# A minibinder on the helical face of a WXG100 protein

Let's begin with the surface the binder covered: a long stretch of helices, with leucines and tyrosines running among charged and polar side chains. It belongs to our target, a WXG100 family type VII secretion protein from Eubacteriales.

Target sequence: MASGSVVVHDIDSLETYMGVLQAKRDELEGLYGVLSAETSNQGGNWQDPQYDYLKELIDNYSSSAQGQLSELDDSINYISGLIAKLRDL

The starting binder had 78 residues and lay against this surface mainly through its second and third helices.

Starting sequence: MEDIEKRIKEARELLEKAKLSEGKKKLVELLLDSSESLVEDIEPYAKSEDEELRKLVKKIISTEYSQLKAIKKFLEKV

Modelled complex:
């Protein structure tokens, strides 16, 4: 049984992974748009006590959103560079 | 690190018990689905031979773990 957890990458698998990350980045931007719209729809109405708790959750989630998108972008940029290096071999 | 899939499953169980309207449950479910999908797609690369790629993936997972913790706290309040 293989005890090592190391995954060795080739160019094709890295290109596939980069595509997955780009799609996830777009998905996350869309999700944050949905969350923003929901808080705007509820912002002027205090008839639902659970709204305050949900708004707190969404605000906390949104405050980390820019970092999360940046982390995805950092990975995409790094993988692009890695592919370029592998092709120059 | 920790089995984030197990923690997502725990959060889903809390969501099922939560006294939330259907619309609010769907919102939280979107957050959990997003986390699960992202972790599933990137998790193999946490085992990459490339050290920098491993670090980048682990940062993303760490952010997901923090967001999941906030979701769990919310669900425990309702």

Nothing here was measured: every structure and binding outcome is a prediction. Each variant was made from the best design so far, the working design, and compared with it.

## 1. K19E+F74M

In the binder, Lys19 hydrogen-bonded through its backbone to target Gln50, while Phe74 rested on target Tyr53, Leu54 and Leu57. Set against the target, this variant showed a large predicted loss in affinity. The model could not place it reliably, so we have no contacts to read. Either the charge reversal or the missing ring could have been responsible.

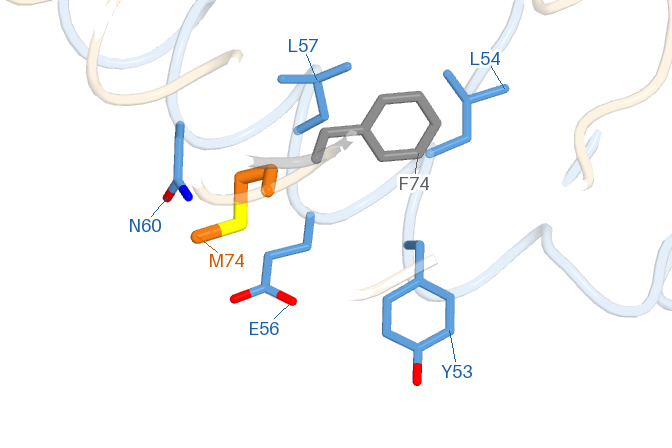
F74M near target Tyr53, Leu54 and Leu57, with the old side chain gray, the new one orange and target residues blue. Dashes in these pictures mark polar contacts in a single prediction; the discussion ignores those that don't recur across predictions.

## 2. L31M+L38F+I60F

Binder Leu31 touched target Leu35, Leu57 and Tyr61; Leu38 touched target Lys24; and Ile60 touched target Glu71 and Leu72. The variant gained predicted affinity and became the working design. Met31 kept the same partners, while Phe38 added target Leu21 and Phe60 added Ser75. The rings may have filled spare room, though we cannot credit any single change.

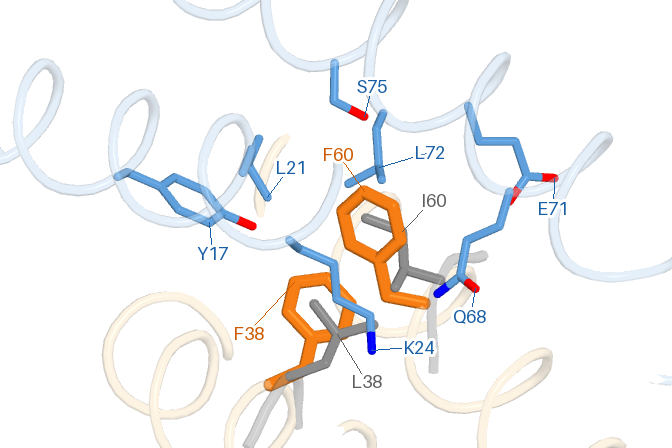
I60F and L38F near target Leu21, Lys24, Leu72 and Ser75.

## 3. S48T+L53K

Binder Ser48 hydrogen-bonded to target His9, and Leu53 lay against target Tyr17 and Ile79. Given these changes, the model expected greatly diminished binding. Thr48 found no lasting partner. Lys53 kept Tyr17 and hydrogen-bonded to target Ser13, but left Ile79. Putting a charge in a hydrophobic spot was plausibly costly, as was losing His9.

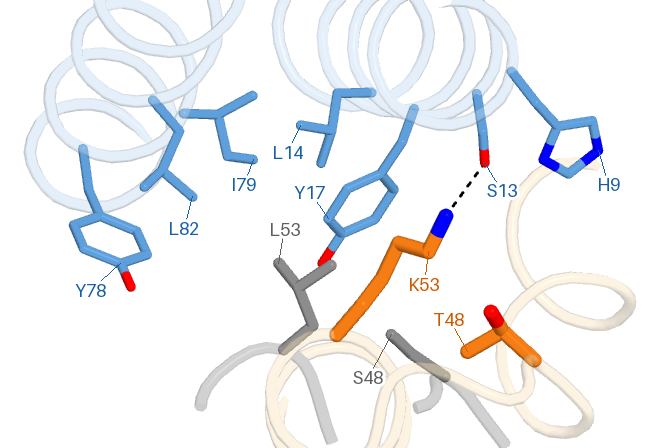
L53K and S48T near target His9, Ser13, Tyr17 and Ile79.

## 4. S34N+L56I

Binder Ser34 hydrogen-bonded to target Lys24 and Glu27, while Leu56 touched target Ser75 and Tyr78. Introduce this pair, and what you got was an improvement in predicted binding, so both were kept. Asn34 retained its polar partners and also leaned on target Leu31. Ile56 traded Tyr78 for Tyr17. Asparagine's longer reach or isoleucine's different branching may have tightened the fit.

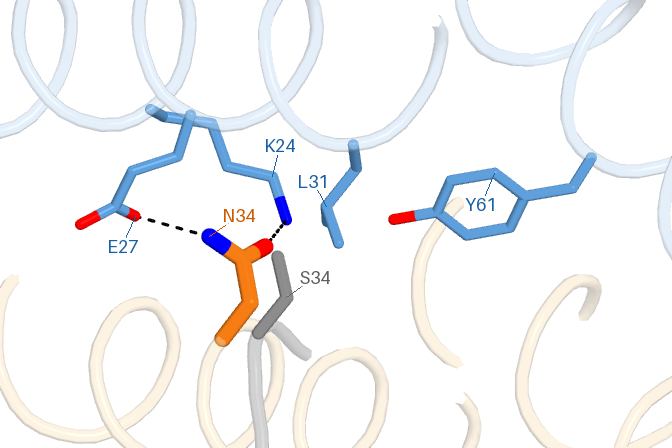
S34N near target Lys24, Glu27, Leu31 and Tyr61.

## 5. K19N

Here the binder's Lys19, in a loop and hydrogen-bonded to target Gln50, changed alone. The calculation returned essentially no change in affinity, and lysine stayed. Asn19 made the same bond, presumably because it came from the backbone, which both residues share.

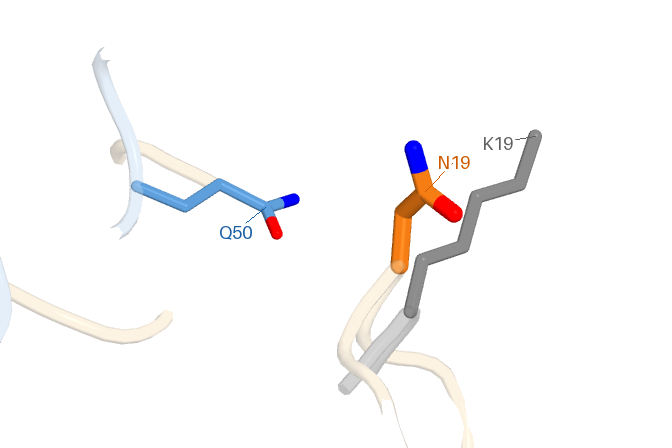
K19N beside target Gln50.

## 6. F38M+I42L+F60L

Binder Phe38 now covered target Val20, Leu21 and Lys24. Ile42 touched target Tyr17, and Phe60 spanned target Leu21, Gln68, Glu71 and Leu72. The variant kept its predicted affinity and was not adopted. Met38 met Lys24 and Leu28, Leu42 moved to Lys24, and Leu60 held Gln68 and Leu72. Apparently, other hydrophobic side chains could stand in for the rings, at least in this combination.

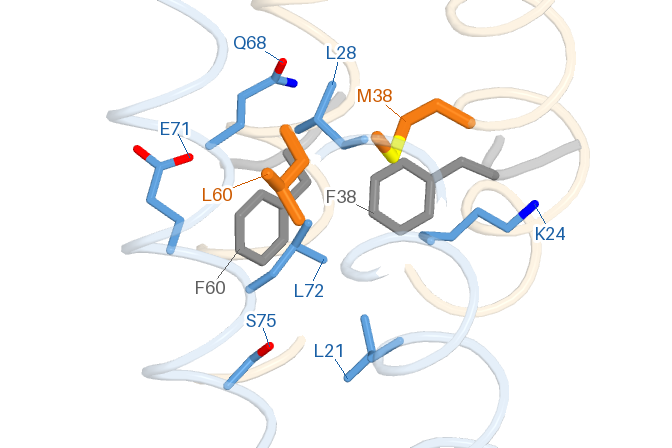
F60L and F38M near target Leu21, Lys24, Leu28 and Leu72.

## 7. E52K

Binder Glu52 lay against target Tyr78. With lysine there, the model expected weaker binding, and glutamate stayed. Lys52 still touched Tyr78, so the local contacts do not explain the loss. Perhaps the reversed charge suited its surroundings less well.

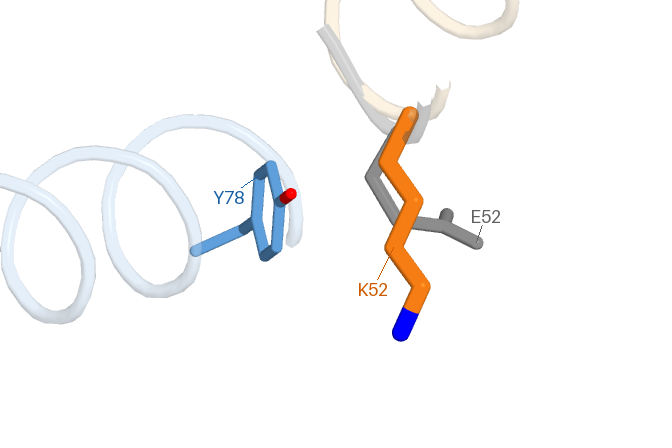
E52K beside target Tyr78.

## 8. K24R+I42L+E64Q

The binder's own Lys24 formed a salt bridge with target Glu38 and touched Leu54. Ile42 touched target Tyr17, while Glu64 paired with target Lys24 and hydrogen-bonded to Gln68. Together, the changes improved predicted binding, giving us a new working design.

Arg24 bridged to target Asp48, hydrogen-bonded to Gln50 and lay along Tyr51 and Leu54. Leu42 met target Leu21 and Lys24, and Gln64 kept Gln68 without the salt bridge. Arginine's broad, flat tip can serve polar and aromatic neighbors at once, which may have helped, but it was never tested alone.

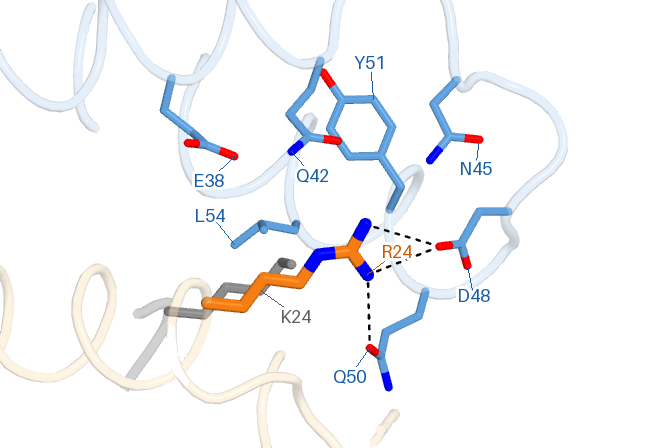
K24R near target Glu38, Asp48, Gln50, Tyr51 and Leu54.

## 9. K19N

This change returned on the updated binder, where the Lys19 backbone still bonded to target Gln50. Computed affinity was about the same, and the working design stood. Asn19 preserved the bond, again suggesting that lysine's positive charge contributed little.

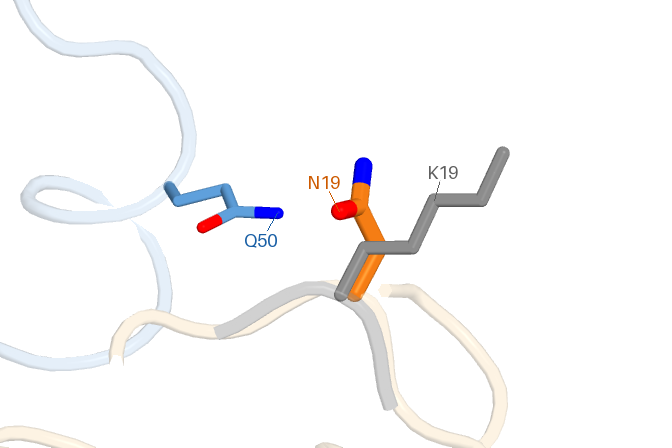
K19N with target Gln50.

## 10. V57A

Binder Val57 pressed against target Tyr17. The V57A variant gained predicted affinity and was carried forward. The Ala57 backbone hydrogen-bonded to Tyr17, and binder Ile56 and Phe60 both picked up target Leu21. Notice that this change came alone, so it earns the credit. Trimming the side chain probably let the helix settle closer.

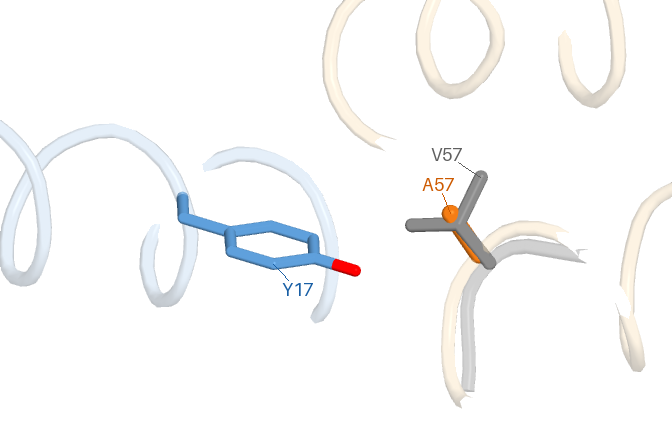
V57A beside target Tyr17.

## 11. T63V

Binder Thr63 rested on target Gln68. Given valine, the model expected binding to be practically unaltered, so threonine remained. Val63 touched the same glutamine. The two side chains have similar shapes, and the hydroxyl seemed dispensable.

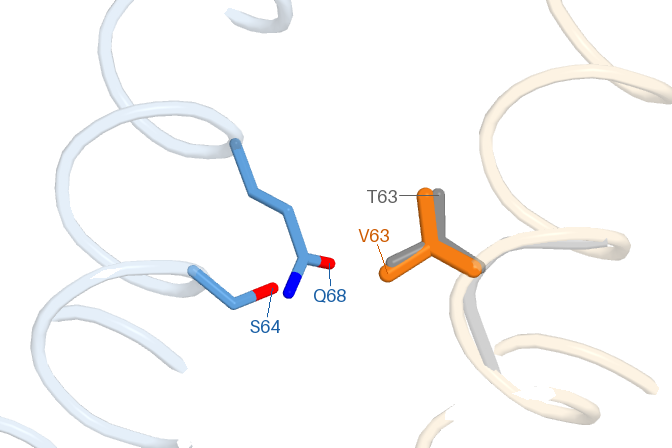
T63V near target Ser64 and Gln68.

## 12. L20Y+M31Q+I56L

Binder Leu20 only grazed target Gln50. Met31 sat among target Leu35, Leu57, Ile58 and Tyr61, and Ile56 touched target Leu21, Ser75 and Tyr78. Make these changes, and you got no real shift in predicted binding; none was kept. Tyr20 hydrogen-bonded to the Gln50 backbone and reached target Leu54. Meanwhile, Gln31 retained only Leu35 and Tyr61, and Leu56 only Ser75. Gains and losses may have canceled.

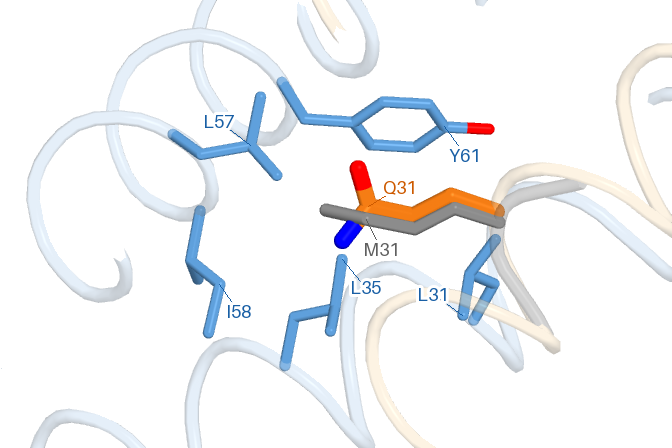
M31Q near target Leu35, Leu57, Ile58 and Tyr61.

## 13. F74Y

Binder Phe74 still lay on target Tyr53, Leu54 and Leu57. Modelled against the target, the tyrosine variant showed about the same affinity, and phenylalanine stayed. Tyr74 kept those partners, suggesting that the ring did the packing and the hydroxyl was merely tolerated.

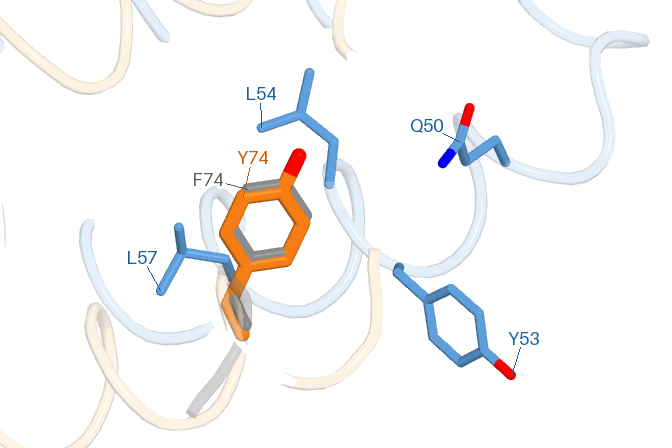
F74Y near target Tyr53, Leu54 and Leu57.

## 14. N34S+L53M+I71W

By now, binder Asn34 touched target Leu31 and hydrogen-bonded to Tyr61. Leu53 met target Tyr17 and Ile79, and Ile71 met target Leu57. This variant lost predicted affinity and was set aside.

Ser34 hardly reached its partners. Met53 added target Leu14 and Tyr78, and Trp71 added Leu54, but binder Met31 lost target Leu57 and Ile58. The bulky tryptophan may have displaced it, or the missing asparagine bond may have mattered more.

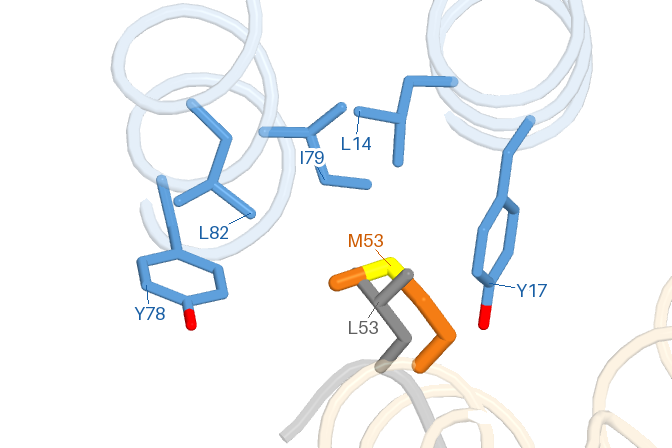
L53M near target Leu14, Tyr17, Tyr78 and Ile79.

## 15. K77E

Binder Lys77, near the chain's end, leaned on target Tyr53. With glutamate, expected binding was roughly unaltered, and we kept the working design. Glu77 held no persistent contact, so this peripheral interaction probably mattered little.

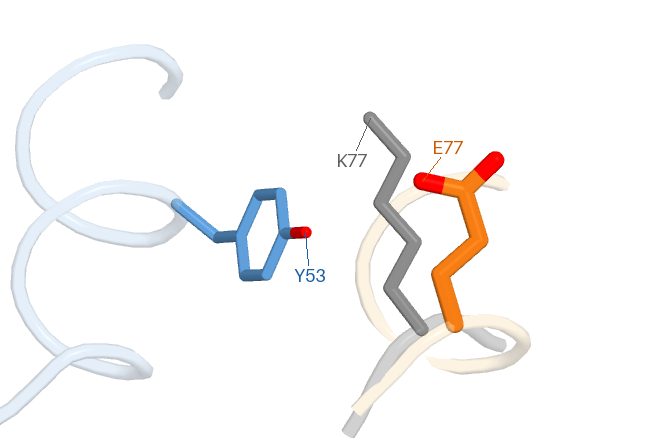
K77E beside target Tyr53.

## 16. L30M+L42Y+F74M

Binder Leu30 brushed target Leu31 and Val34, Leu42 touched target Leu21, and Phe74 covered target Tyr53, Leu54 and Leu57. Introduce these changes, and the result was a steep decline in predicted binding, so none was retained.

Met30 settled onto its neighbors, Tyr42 spread across target Val20, Leu21 and Lys24, and Met74 kept the old partners. Elsewhere, binder Met31, Phe38 and Ile56 lost hydrophobic contacts, perhaps because Tyr42 crowded the interface. F74M had now appeared in both this large loss and the first, which made it a suspect, though it was never isolated.

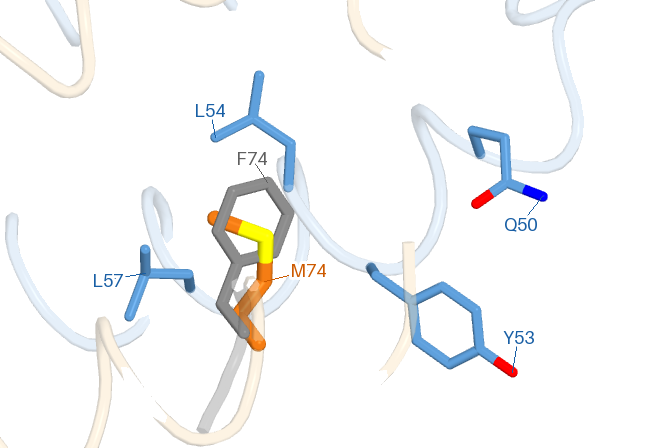
F74M near target Gln50, Tyr53, Leu54 and Leu57.

## What this target wants

The best design was variant 10, carrying K24R+L31M+S34N+L38F+I42L+L56I+V57A+I60F+E64Q. Its predicted binding was far better than the starting binder's, and its interface was modelled with confidence.

Final sequence: MEDIEKRIKEARELLEKAKLSEGRKKLVELMLDNSESFVEDLEPYAKSEDEELRKIAKKFISTQYSQLKAIKKFLEKV

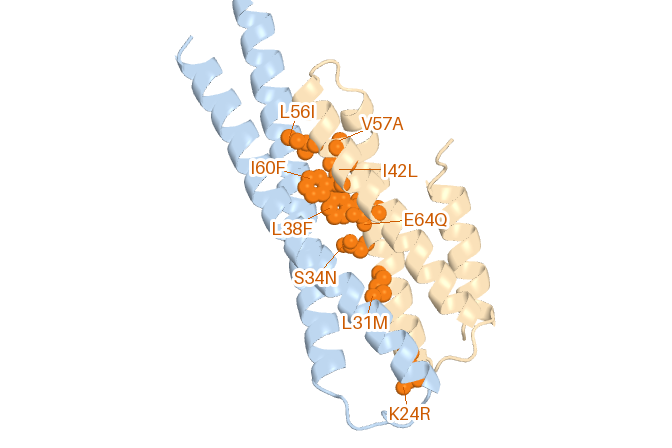
The final complex, with the target pale blue, the binder pale orange and the changed side chains as orange spheres.

So what did the predictions favor? Around target Tyr17, Leu21, Leu72 and Ile79, they favored hydrophobic side chains at binder positions 38, 42, 53, 56 and 60, with a small alanine at 57, the clearest individual gain. Around target Tyr53, Leu54 and Leu57, they favored an aromatic ring at binder position 74, supported by Ile71 and Met31.

The favored polar contacts joined binder Arg24 to target Asp48, Asn34 to Tyr61, and Gln64 to Gln68, although these residues all arrived with other changes. Binder positions 19, 63 and 77 tolerated asparagine, valine and glutamate, respectively.

The predictions argued directly against lysine at binder position 52. More tentatively, since these came in combinations, they warned against lysine at 53, methionine at 74, and extra bulk at 42 or 71. This surface appeared to reward a close fit more than side-chain size.